Design review: an antibody Fv against ribosomal protein uL18

The target is large ribosomal subunit protein uL18 from Francisella tularensis subsp. mediasiatica: MDKKTARLSRSKRTRIKLRELGHTRLCVYRTPRHVYAQVISGDGSTVLVAASTVEKDVKAKCKYTGNVESAAIVGEIIADRCKEKGISQVAFDRSGYKYHGRVKALVEAAREHGLQF

The starting binder is an antibody Fv with these variable domains: VH: QITLKESGPTLVKPTQTLTLTCTVSGFSVTENSVHWIRQPPGKALEWLGVILSSGVKLYNAAFMSRLTITKDNSKNQVVLTMNNMDPVDTATYYCARRQRGIRGLDYWGQGTLVTVSS VL: DIQMTQSPSSLSASVGDRVTITCKASQDVSDRLAWYQQKPGKAPKLLIYDASNRFTGVPDRFSGSGYGTDFTFTISSLQPEDIATYFCQQSFFRDYTFGQGTKLEIK

Structure prediction before any mutation:
């Protein structure tokens, strides 16, 4: 067995775990009036779960749609929808956003409702 | 050991503002949410609201016009303020924790009875 | 608000009996249902979360089941220390709501 084949065999468990973590990502988008969350497959081709303040049922739960309270509500909902799909662990993609305000509110609410990062 | 303890007045007059403090030990209010719940004598529990670890506050719609929840991270305390108290607000008031990953209130304070009467 | 209706409102049973309490939600709450035990003069204690998961330290005789709108709480063999009021609670919708409670007494 050459060195390359032996190294790949030894890394199999680690590579499987990294693919699982890198397979699904939580992406958060925000506009002045709305907050969006998507859980996307590792190759980026499929939105597995989504929640946003533009949805009629979500908007009805929010007094305002562009604030930290509505972001927390979206965080709750995305975590609940992930559980319904058997998704318990995601990687948070914070490229382009600082971890505060609406982004923090969404992610912390998702964590409190059982989504693992 | 995780504990929560409610403190504040046990008697208030109608129209006055109630202020209760939940002092927390064994976990940080920066890591877990703290909820407020009340139970009128002989009646069902009523969820009042929550302050999340992030500082975001969510209130029960029925109480949100009179209710403020704040926290002091350095003191590990959560404060409930409820305006314009009425005799129907007589209840035992609890603070409770919700830990990550468990969709239930896993630790409760012992509660404090607040009586609203003239 | 989501109404949580428990049945029965009270019951009496003998030590060793199997006790069943039901909880019905006015709307689908998925499995986001918890059960609490409250003894007189004490705060509630969490027994079951997510419909069927026992909380840490809760004896095996306590169990829960259900999904959607219809939920069941069971004590497989009633013990004297189980005298309490039992409450269900939904956490699917943000404004958490509790059932009115079921008072359990020993004959």
């Amino acid at each position: 067995m050459d060195k390359k084949t032996a190294r790949l065999s030894r890394s199999k468990r680690t590579r499987i775990k990294l693919r699982e973590l890198g397979h699904t990502r939580l992406c958060v988008y925000r506009t002045p009036r709305h907050v969006y969350a998507q859980v996307i497959s590792g190759d980026g081709s499929t939105v597995l779960v989504a929640a946003s303040t533009v949805e009629k049922d979500v908007k009805a739960k929010c007094k305002y749609t562009g604030n930290v309270e509505s972001a927390a509500i979206v965080g709750e909902i995305i975590a609940d929808r992930c559980k319904e799909k058997g998704i318990s662990q995601v990687a948070f993609d914070r490229s382009g956003y600082k971890y505060h305000g609406r982004v923090k509110a969404l992610v912390e609410a998702a964590r409190e409702h059982g989504l693992q990062f | 050991q995780i504990t929560l303890k409610e403190s504040g007045p046990t008697l208030v007059k109608p129209t006055q503002t109630l202020t209760l403090t939940c002092t927390v030990s064994g976990f940080s209010v920066t890591e877990n949410s703290v909820h407020w719940i009340r139970q009128p004598p002989g009646k069902a529990l009523e969820w009042l609201g929550v302050i999340l670890s992030s500082g975001v506050k969510l209130y029960n719609a029925a109480f949100m016009s009179r209710l403020t929840i704040t926290k002091d991270n350095s003191k590990n305390q959560v404060v409930l303020t409820m305006n314009n108290m009425d005799p129907v607000d007589t209840a035992t008031y609890y603070c409770a924790r919700r830990q990550r990953g468990i969709r239930g209130l896993d630790y409760w304070g012992q509660g404090t009875l607040v009586t609203v009467s003239s | 608000d989501i109404q949580m209706t428990q049945s029965p409102s009270s019951l009496s049973a003998s030590v060793g009996d199997r006790v069943t309490i039901t909880c019905k939600a006015s709307q689908d709450v998925s499995d986001r249902l918890a059960w609490y035990q409250q003894k007189p003069g004490k705060a509630p204690k969490l027994l079951i979360y997510d419909a069927s998961n026992r909380f840490t330290g809760v004896p095996d005789r306590f169990s829960g089941s259900g999904y959607g709108t219809d939920f069941t709480f069971t004590i497989s063999s009633l013990q004297p220390e189980d005298i309490a009021t039992y409450f269900c609670q939904q956490s699917f919708f943000r404004d958490y709501t509790f059932g009115q409670g079921t008072k359990l007494e020993i004959k």

The site on the target is mostly helical and rich in charge. Acidic Glu69, Glu76, Asp80, Glu108 and Glu112 share it with basic Lys61, Lys83, Lys104 and Arg111. It also includes nonpolar Ala72, Ile73, Ile77 and Ala105, along with His113 and the loop that follows.

All structures here are computed, so every effect on binding is a prediction and none is a measurement. Residues are numbered sequentially along each chain, without an antibody numbering scheme. Each design is built on and compared with the baseline, the best design so far. At first that is the starting Fv, which has no reliable modelled placement on the target.

The verdict on light-chain p.Arg32Tyr with p.Arg94Phe is that predicted binding is probably reduced. The substitutions replace positive charges in CDR-L1 and CDR-L3 with aromatic rings. Neither this design nor its parent docks convincingly, so contacts cannot explain the difference. The starting Fv remains the baseline.

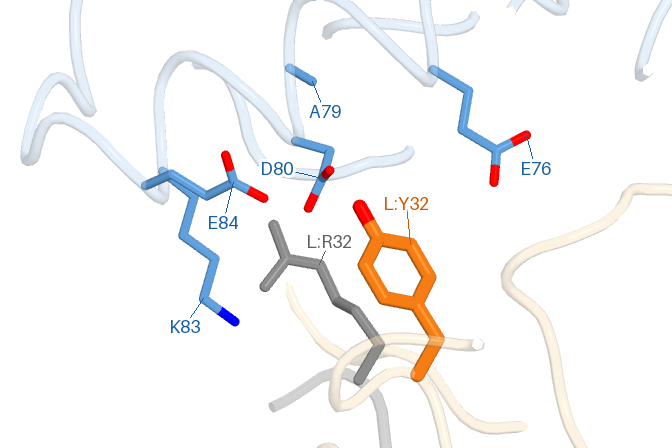
Light-chain p.Arg32Tyr is shown with the old side chain in gray, the new one in orange, and target Glu76, Asp80, Lys83 and Glu84 in blue. Only one of the repeated predictions is pictured each time, with dashes for its possible hydrogen bonds; some don't hold up in repeat predictions, and the text doesn't count them.

As a result of light-chain p.Arg32Tyr with p.Phe93Arg, predicted affinity increases. The Fv now takes up a defined position. Light-chain Tyr32 hydrogen-bonds to target Asp80 and rests against Asp80 and Lys83. In CDR-L3, Arg93 lies against target Lys61 despite their shared positive charge. This comparison alone cannot divide the credit, and both substitutions enter the baseline.

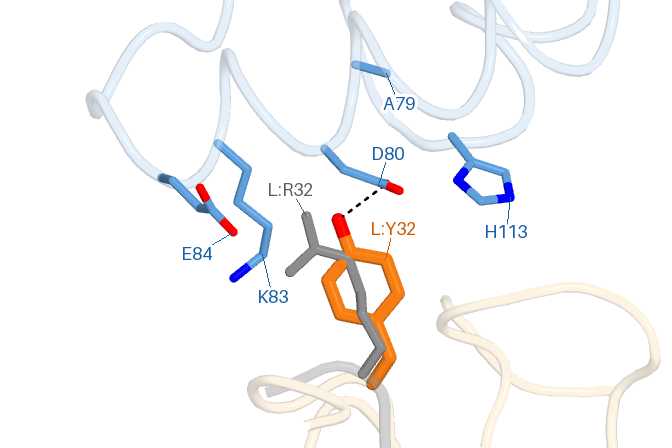
Light-chain p.Arg32Tyr is shown with target Asp80, Lys83, Glu84 and His113.

Once light-chain p.Tyr32Leu is in place, the Fv is predicted to bind about as before. Leucine cannot keep the hydroxyl's hydrogen bond to target Asp80, and it meets target Gly114 in a shifted pose. Heavy-chain Leu52 gains contact with target Glu108, and heavy-chain Ser54 now hydrogen-bonds to that glutamate, which may offset the loss. The baseline keeps Tyr32.

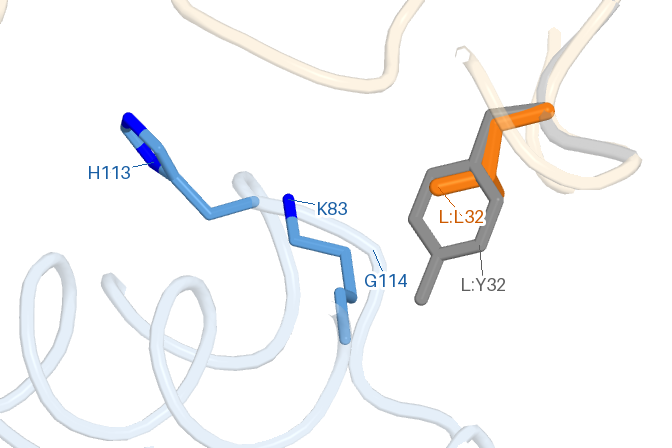
Light-chain p.Tyr32Leu is shown near target Lys83, His113 and Gly114, with the old binder laid onto the new pose.

The verdict on heavy-chain p.Leu58Lys is greatly reduced predicted binding. In the baseline, this CDR-H2 leucine sits against target Glu69 and Ala72. With lysine, the Fv has no dependable placement. Although lysine could in principle pair with the glutamate, the spot appears to suit a compact nonpolar side chain better. Leu58 stays.

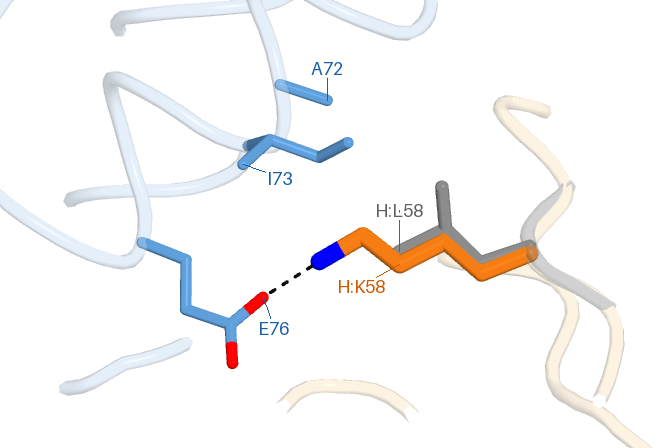
Heavy-chain p.Leu58Lys is shown near target Ala72, Ile73 and Glu76, with the old binder overlaid on the new pose.

As a result of heavy-chain p.Arg98Gln, predicted affinity falls sharply. Arg98, in CDR-H3, donates a hydrogen bond to the backbone of target Glu112, and the glutamine design finds no clear binding mode. Glutamine can also donate hydrogen bonds, so arginine's reach or charge is probably what matters. The baseline retains Arg98.

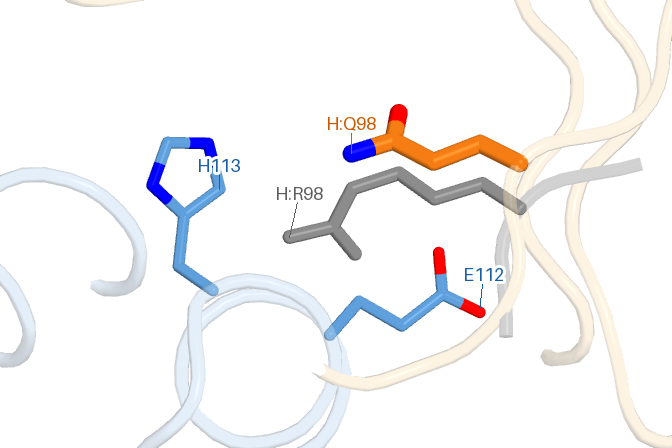
Heavy-chain p.Arg98Gln is shown with target Glu112 and His113.

Once light-chain p.Tyr32Arg restores the starting residue, the Fv is expected to bind much as the baseline does. Arg32 forms a salt bridge with target Asp80 but sits near the like charge of Lys83. Light-chain Asp50 gains a salt bridge to that lysine, and light-chain Ser30 a hydrogen bond to target Glu84. This design differs from the starting Fv only by light-chain p.Phe93Arg, so that substitution appears sufficient for the earlier gain. The baseline continues with Tyr32.

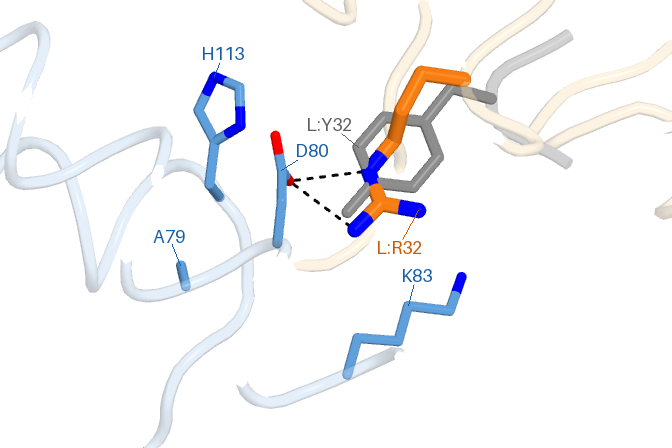
Light-chain p.Tyr32Arg is shown with target Ala79, Asp80, Lys83 and His113.

For light-chain p.Asp31Asn with p.Arg94Phe, the verdict is a probable reduction in predicted binding. In the baseline, Asp31 forms a salt bridge with target Lys83, and Arg94 forms one with target Glu69. Both replacements are neutral, and the placement of the Fv becomes uncertain. Lost charge pairing is a plausible cause, though neither substitution can be singled out here. Neither is kept.

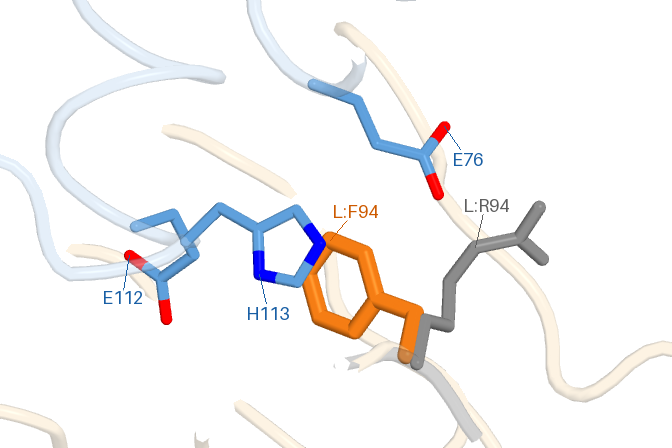
Light-chain p.Arg94Phe is shown near target Glu76, Glu112 and His113, with the old binder laid onto the new pose.

As a result of heavy-chain p.Leu58Tyr, computed affinity drops steeply. Where leucine fits against target Glu69 and Ala72, tyrosine leaves the Fv without a settled pose. A long charged side chain and a broad aromatic one have both fared badly, which suggests that leucine's size and shape matter. It remains in the baseline.

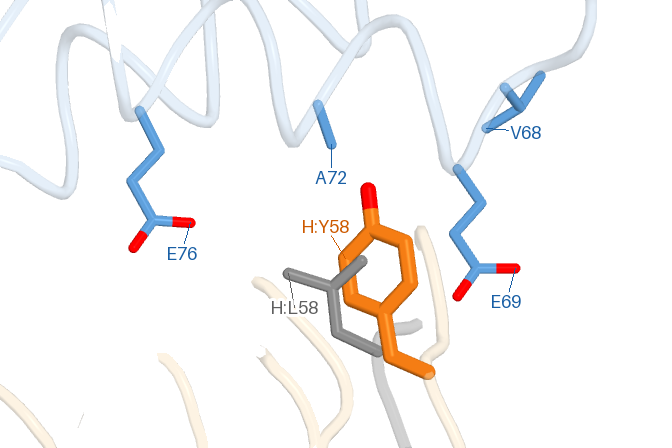
Heavy-chain p.Leu58Tyr is shown with target Val68, Glu69, Ala72 and Glu76.

Once light-chain p.Tyr32Lys and p.Phe92Lys are introduced, the Fv is predicted to bind more loosely. The design gives up Tyr32's contacts with target Asp80 and Lys83, along with Phe92's glancing contact with target Asp80 and His113, and no trustworthy pose emerges. Position 32 tolerates leucine and arginine, so suspicion leans toward Lys92 or the combined charge, but neither lysine is tested alone. The baseline is unchanged.

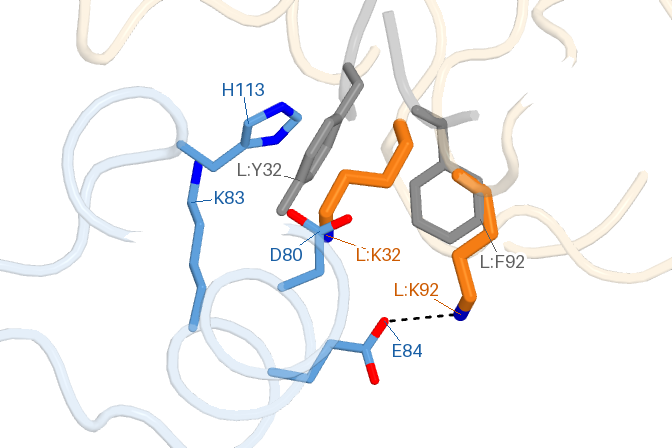
Light-chain p.Tyr32Lys and p.Phe92Lys are shown with target Asp80, Lys83, Glu84 and His113.

The verdict on light-chain p.Arg93Ser is a large loss of predicted binding. Serine removes the like charge beside target Lys61, but also the long side chain that lies against it, and the Fv no longer docks reliably. The aliphatic stem of arginine may be worth more than the repulsion costs. Bulk alone seems insufficient, given the starting phenylalanine. Arg93 is retained.

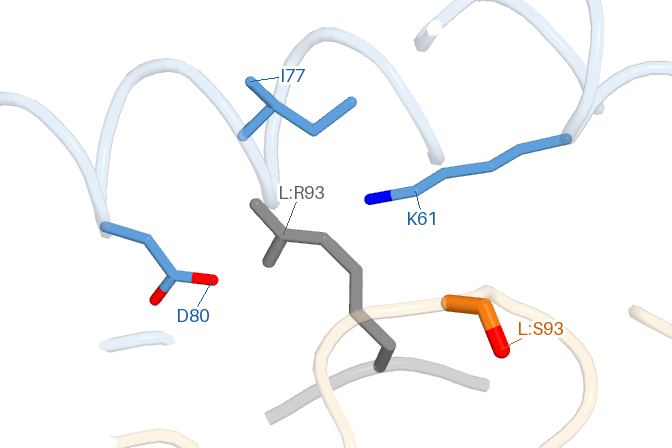
Light-chain p.Arg93Ser is shown with target Lys61, Ile77 and Asp80.

As a result of heavy-chain p.Ser54Gly, modelled affinity increases. Serine at this CDR-H2 position simply rests on target Glu108, whereas glycine makes backbone hydrogen bonds to target Lys104 and Glu108. Heavy-chain Leu52 and Val56 also come against Glu108. Having no side chain and more backbone freedom, glycine probably lets the loop sit closer to the helix. Gly54 joins the baseline.

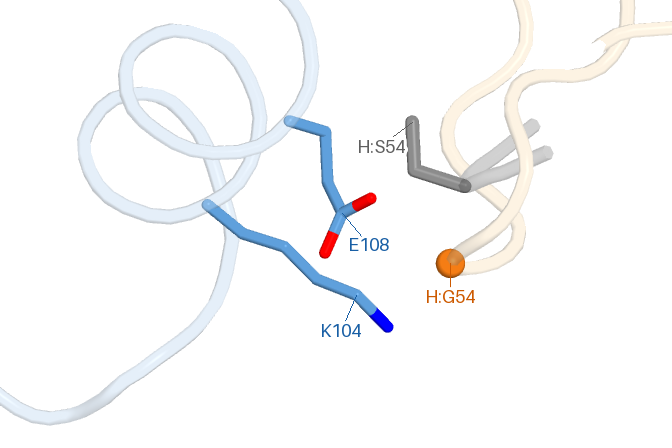
Heavy-chain p.Ser54Gly is shown with target Lys104 and Glu108.

Once heavy-chain p.Arg100His and light-chain p.Arg93Ile are made together, the Fv is predicted to bind about as before. His100, in CDR-H3, keeps contact with target Arg111 without the like-charge pairing, but no longer lies against Glu112. Ile93 preserves the contact with target Lys61, consistent with a need for aliphatic surface there. Elsewhere, heavy-chain His35 gains a hydrogen bond to target Glu112, while heavy-chain Arg103 loses its salt bridge to target Asp80. The changes may cancel, and neither substitution is carried forward.

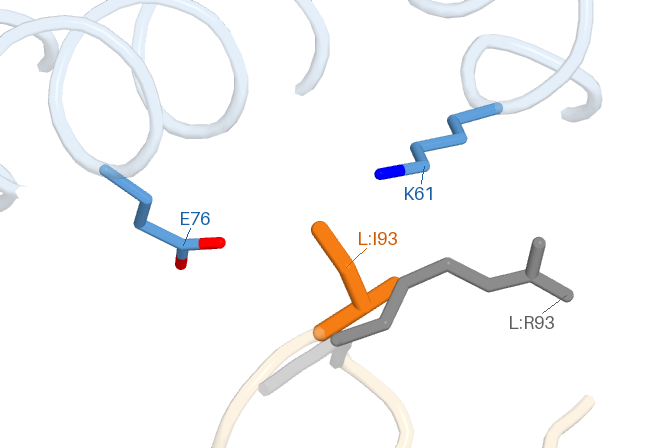
Light-chain p.Arg93Ile is shown near target Lys61 and Glu76, with the old binder overlaid on the new pose.

The verdict on light-chain p.Asp95Pro is improved predicted binding. Asp95, in CDR-L3, forms a salt bridge with target Lys63, while proline makes no lasting contact with the target. The pose shifts, however, and target Glu112 gains a hydrogen bond from heavy-chain His35 and a salt bridge from heavy-chain Arg98, while losing a backbone hydrogen bond with heavy-chain Gly101. Heavy-chain Arg103 trades its salt bridge to target Asp80 for contact with Lys83. Proline restricts the backbone, so it may act indirectly by shaping the loop and reseating the Fv. Pro95 enters the baseline.

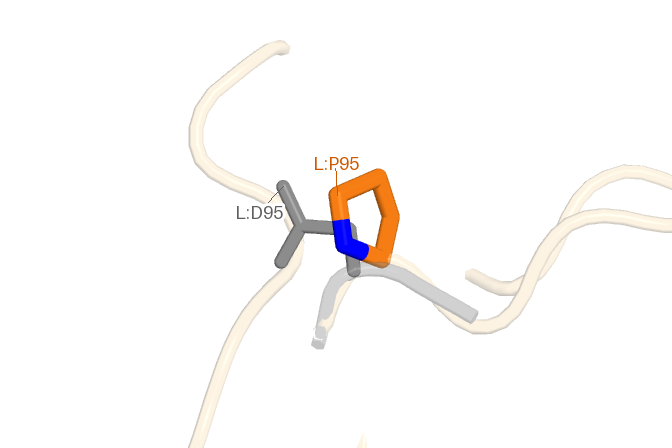
Light-chain p.Asp95Pro is shown with the old binder laid onto the new pose and no target residue close enough to draw.

As a result of light-chain p.Arg94Phe alone, predicted affinity decreases. In this baseline, Arg94 forms salt bridges with target Glu69 and Glu76, whereas phenylalanine only leans against Glu69. The pose moves, with heavy-chain His35 and Leu52 losing contacts to target Glu112 and heavy-chain Leu58 sliding from target Ala72 to Val68 and Glu69. The arginine's charge pairing therefore seems to help position the whole Fv. Arg94 stays.

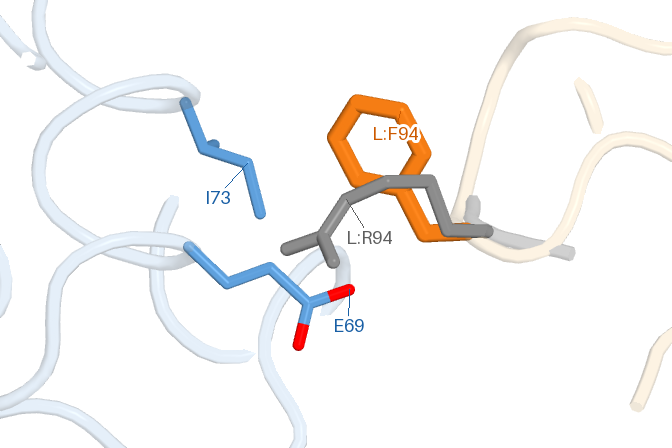
Light-chain p.Arg94Phe is shown near target Glu69 and Ile73, with the old binder overlaid on the new pose.

Once heavy-chain p.Gln99Arg and p.Gly104Ala are in place, the Fv is expected to bind about as before. Neither CDR-H3 position holds a steady contact with the target, before or after. Light-chain Tyr67 gains a hydrogen bond to target Glu84, while heavy-chain Leu58 and Arg100 lose their packing against target Ala72 and Arg111, respectively. Neither substitution is kept.

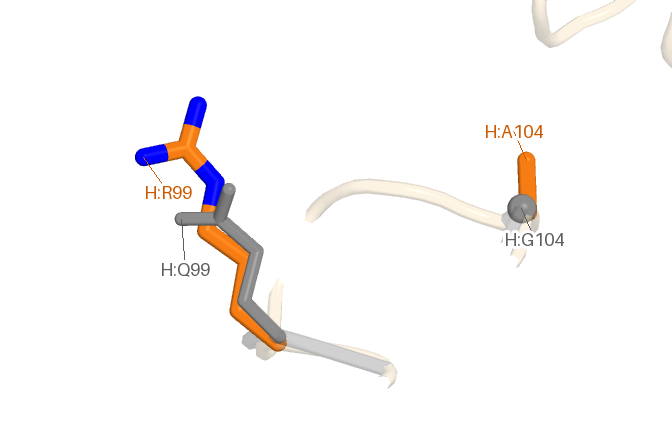
Heavy-chain p.Gln99Arg and p.Gly104Ala are shown with no target residue near enough to draw.

The verdict on heavy-chain p.Ile102Leu is essentially unchanged predicted binding. This exchanges similar nonpolar side chains in CDR-H3, and neither engages the target consistently. Heavy-chain Arg100 again loses its packing against target Arg111, suggesting that this contact contributes little. The baseline keeps Ile102.

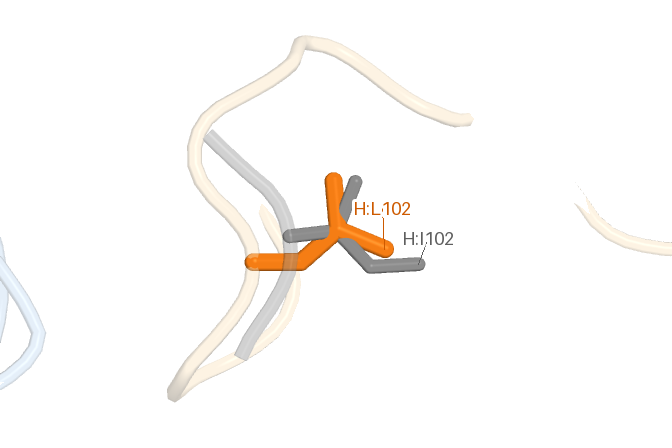
Heavy-chain p.Ile102Leu is shown with no target residue within drawing range.

As a result of heavy-chain p.Gly104Ala with light-chain p.Arg94Phe, computed affinity decreases. Position 104 still makes no stable contact with the target. Phe94 touches target Glu69 and Ile73 but cannot form arginine's salt bridges to Glu69 and Glu76. In the shifted pose, target Glu112 gains hydrogen bonds with heavy-chain Ser33 and Ser53 and loses contacts with heavy-chain His35 and Leu52. The outcome matches that of p.Arg94Phe alone, making it the likely cause. The baseline stands.

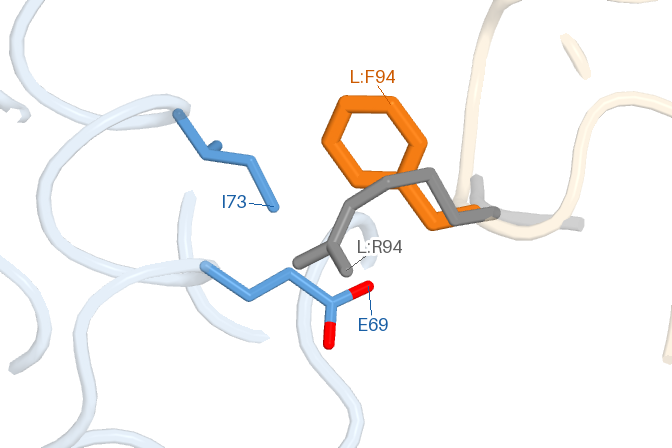
Light-chain p.Arg94Phe is shown beside target Glu69 and Ile73, with the old binder laid onto the new pose.

Once heavy-chain p.Val29Leu and light-chain p.Arg94Phe are combined, the Fv is predicted to bind more loosely. Position 29, in CDR-H1, has no persistent contact with the target as either residue. Phe94 again replaces the salt bridges with packing against target Glu69 and Ile73, and the pose shifts at the cost of heavy-chain contacts with target Glu112 and Ala72. Leu29 does not make up for the lost arginine, and neither substitution is kept.

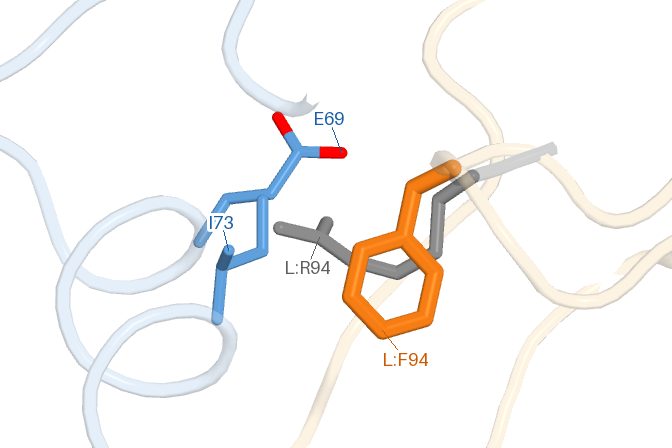
Light-chain p.Arg94Phe is shown with target Glu69 and Ile73, the old binder superimposed on the new pose.

The best design overall carries heavy-chain p.Ser54Gly and light-chain p.Arg32Tyr, p.Phe93Arg and p.Asp95Pro: VH: QITLKESGPTLVKPTQTLTLTCTVSGFSVTENSVHWIRQPPGKALEWLGVILSGGVKLYNAAFMSRLTITKDNSKNQVVLTMNNMDPVDTATYYCARRQRGIRGLDYWGQGTLVTVSS VL: DIQMTQSPSSLSASVGDRVTITCKASQDVSDYLAWYQQKPGKAPKLLIYDASNRFTGVPDRFSGSGYGTDFTFTISSLQPEDIATYFCQQSFRRPYTFGQGTKLEIK

Its predicted binding is far better than that of the starting Fv, although confidence in the modelled interface is only moderate.

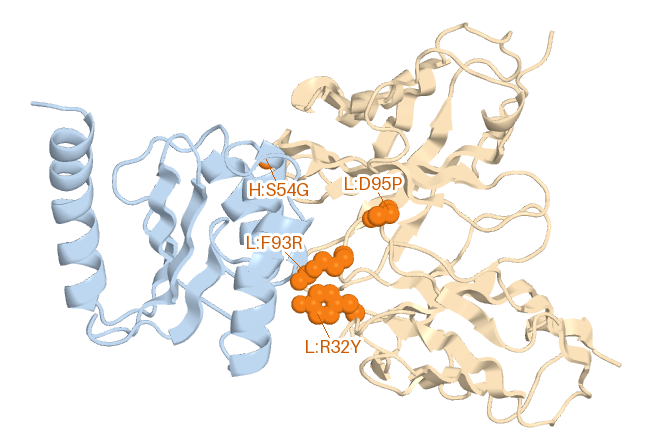
The whole final complex is shown with the target in pale blue, the binder in pale orange and the side chains that differ from the start as orange spheres.

On the heavy chain, the predictions favor hydrogen-bond donors and a positive charge around target Glu112. Arg98 is the tested member of that group, supported by Ser33 and His35. In CDR-H2 they favor glycine at 54, whose backbone meets target Lys104 and Glu108 between nonpolar Leu52 and Val56, and leucine at 58 against target Ala72. The substitutions tried at heavy-chain 99, 100, 102 and 104, mostly in pairs, bring no predicted gain.

On the light chain, they favor arginine at 94 to pair with target Glu69 and Glu76, followed by proline at 95. Position 93 appears to need a sizeable nonaromatic side chain. Arginine, which reaches target Asp80 in the final model, serves well, and isoleucine is tolerated in a paired design. Position 32 accepts tyrosine, leucine or arginine. Asp31, paired with target Lys83, and Phe92, against target Asp80, look worth keeping, though neither is tested alone.

The predictions argue against lysine or tyrosine at heavy-chain 58, glutamine at heavy-chain 98, serine or phenylalanine at light-chain 93, phenylalanine at light-chain 94, and lysines together at light-chain 32 and 92.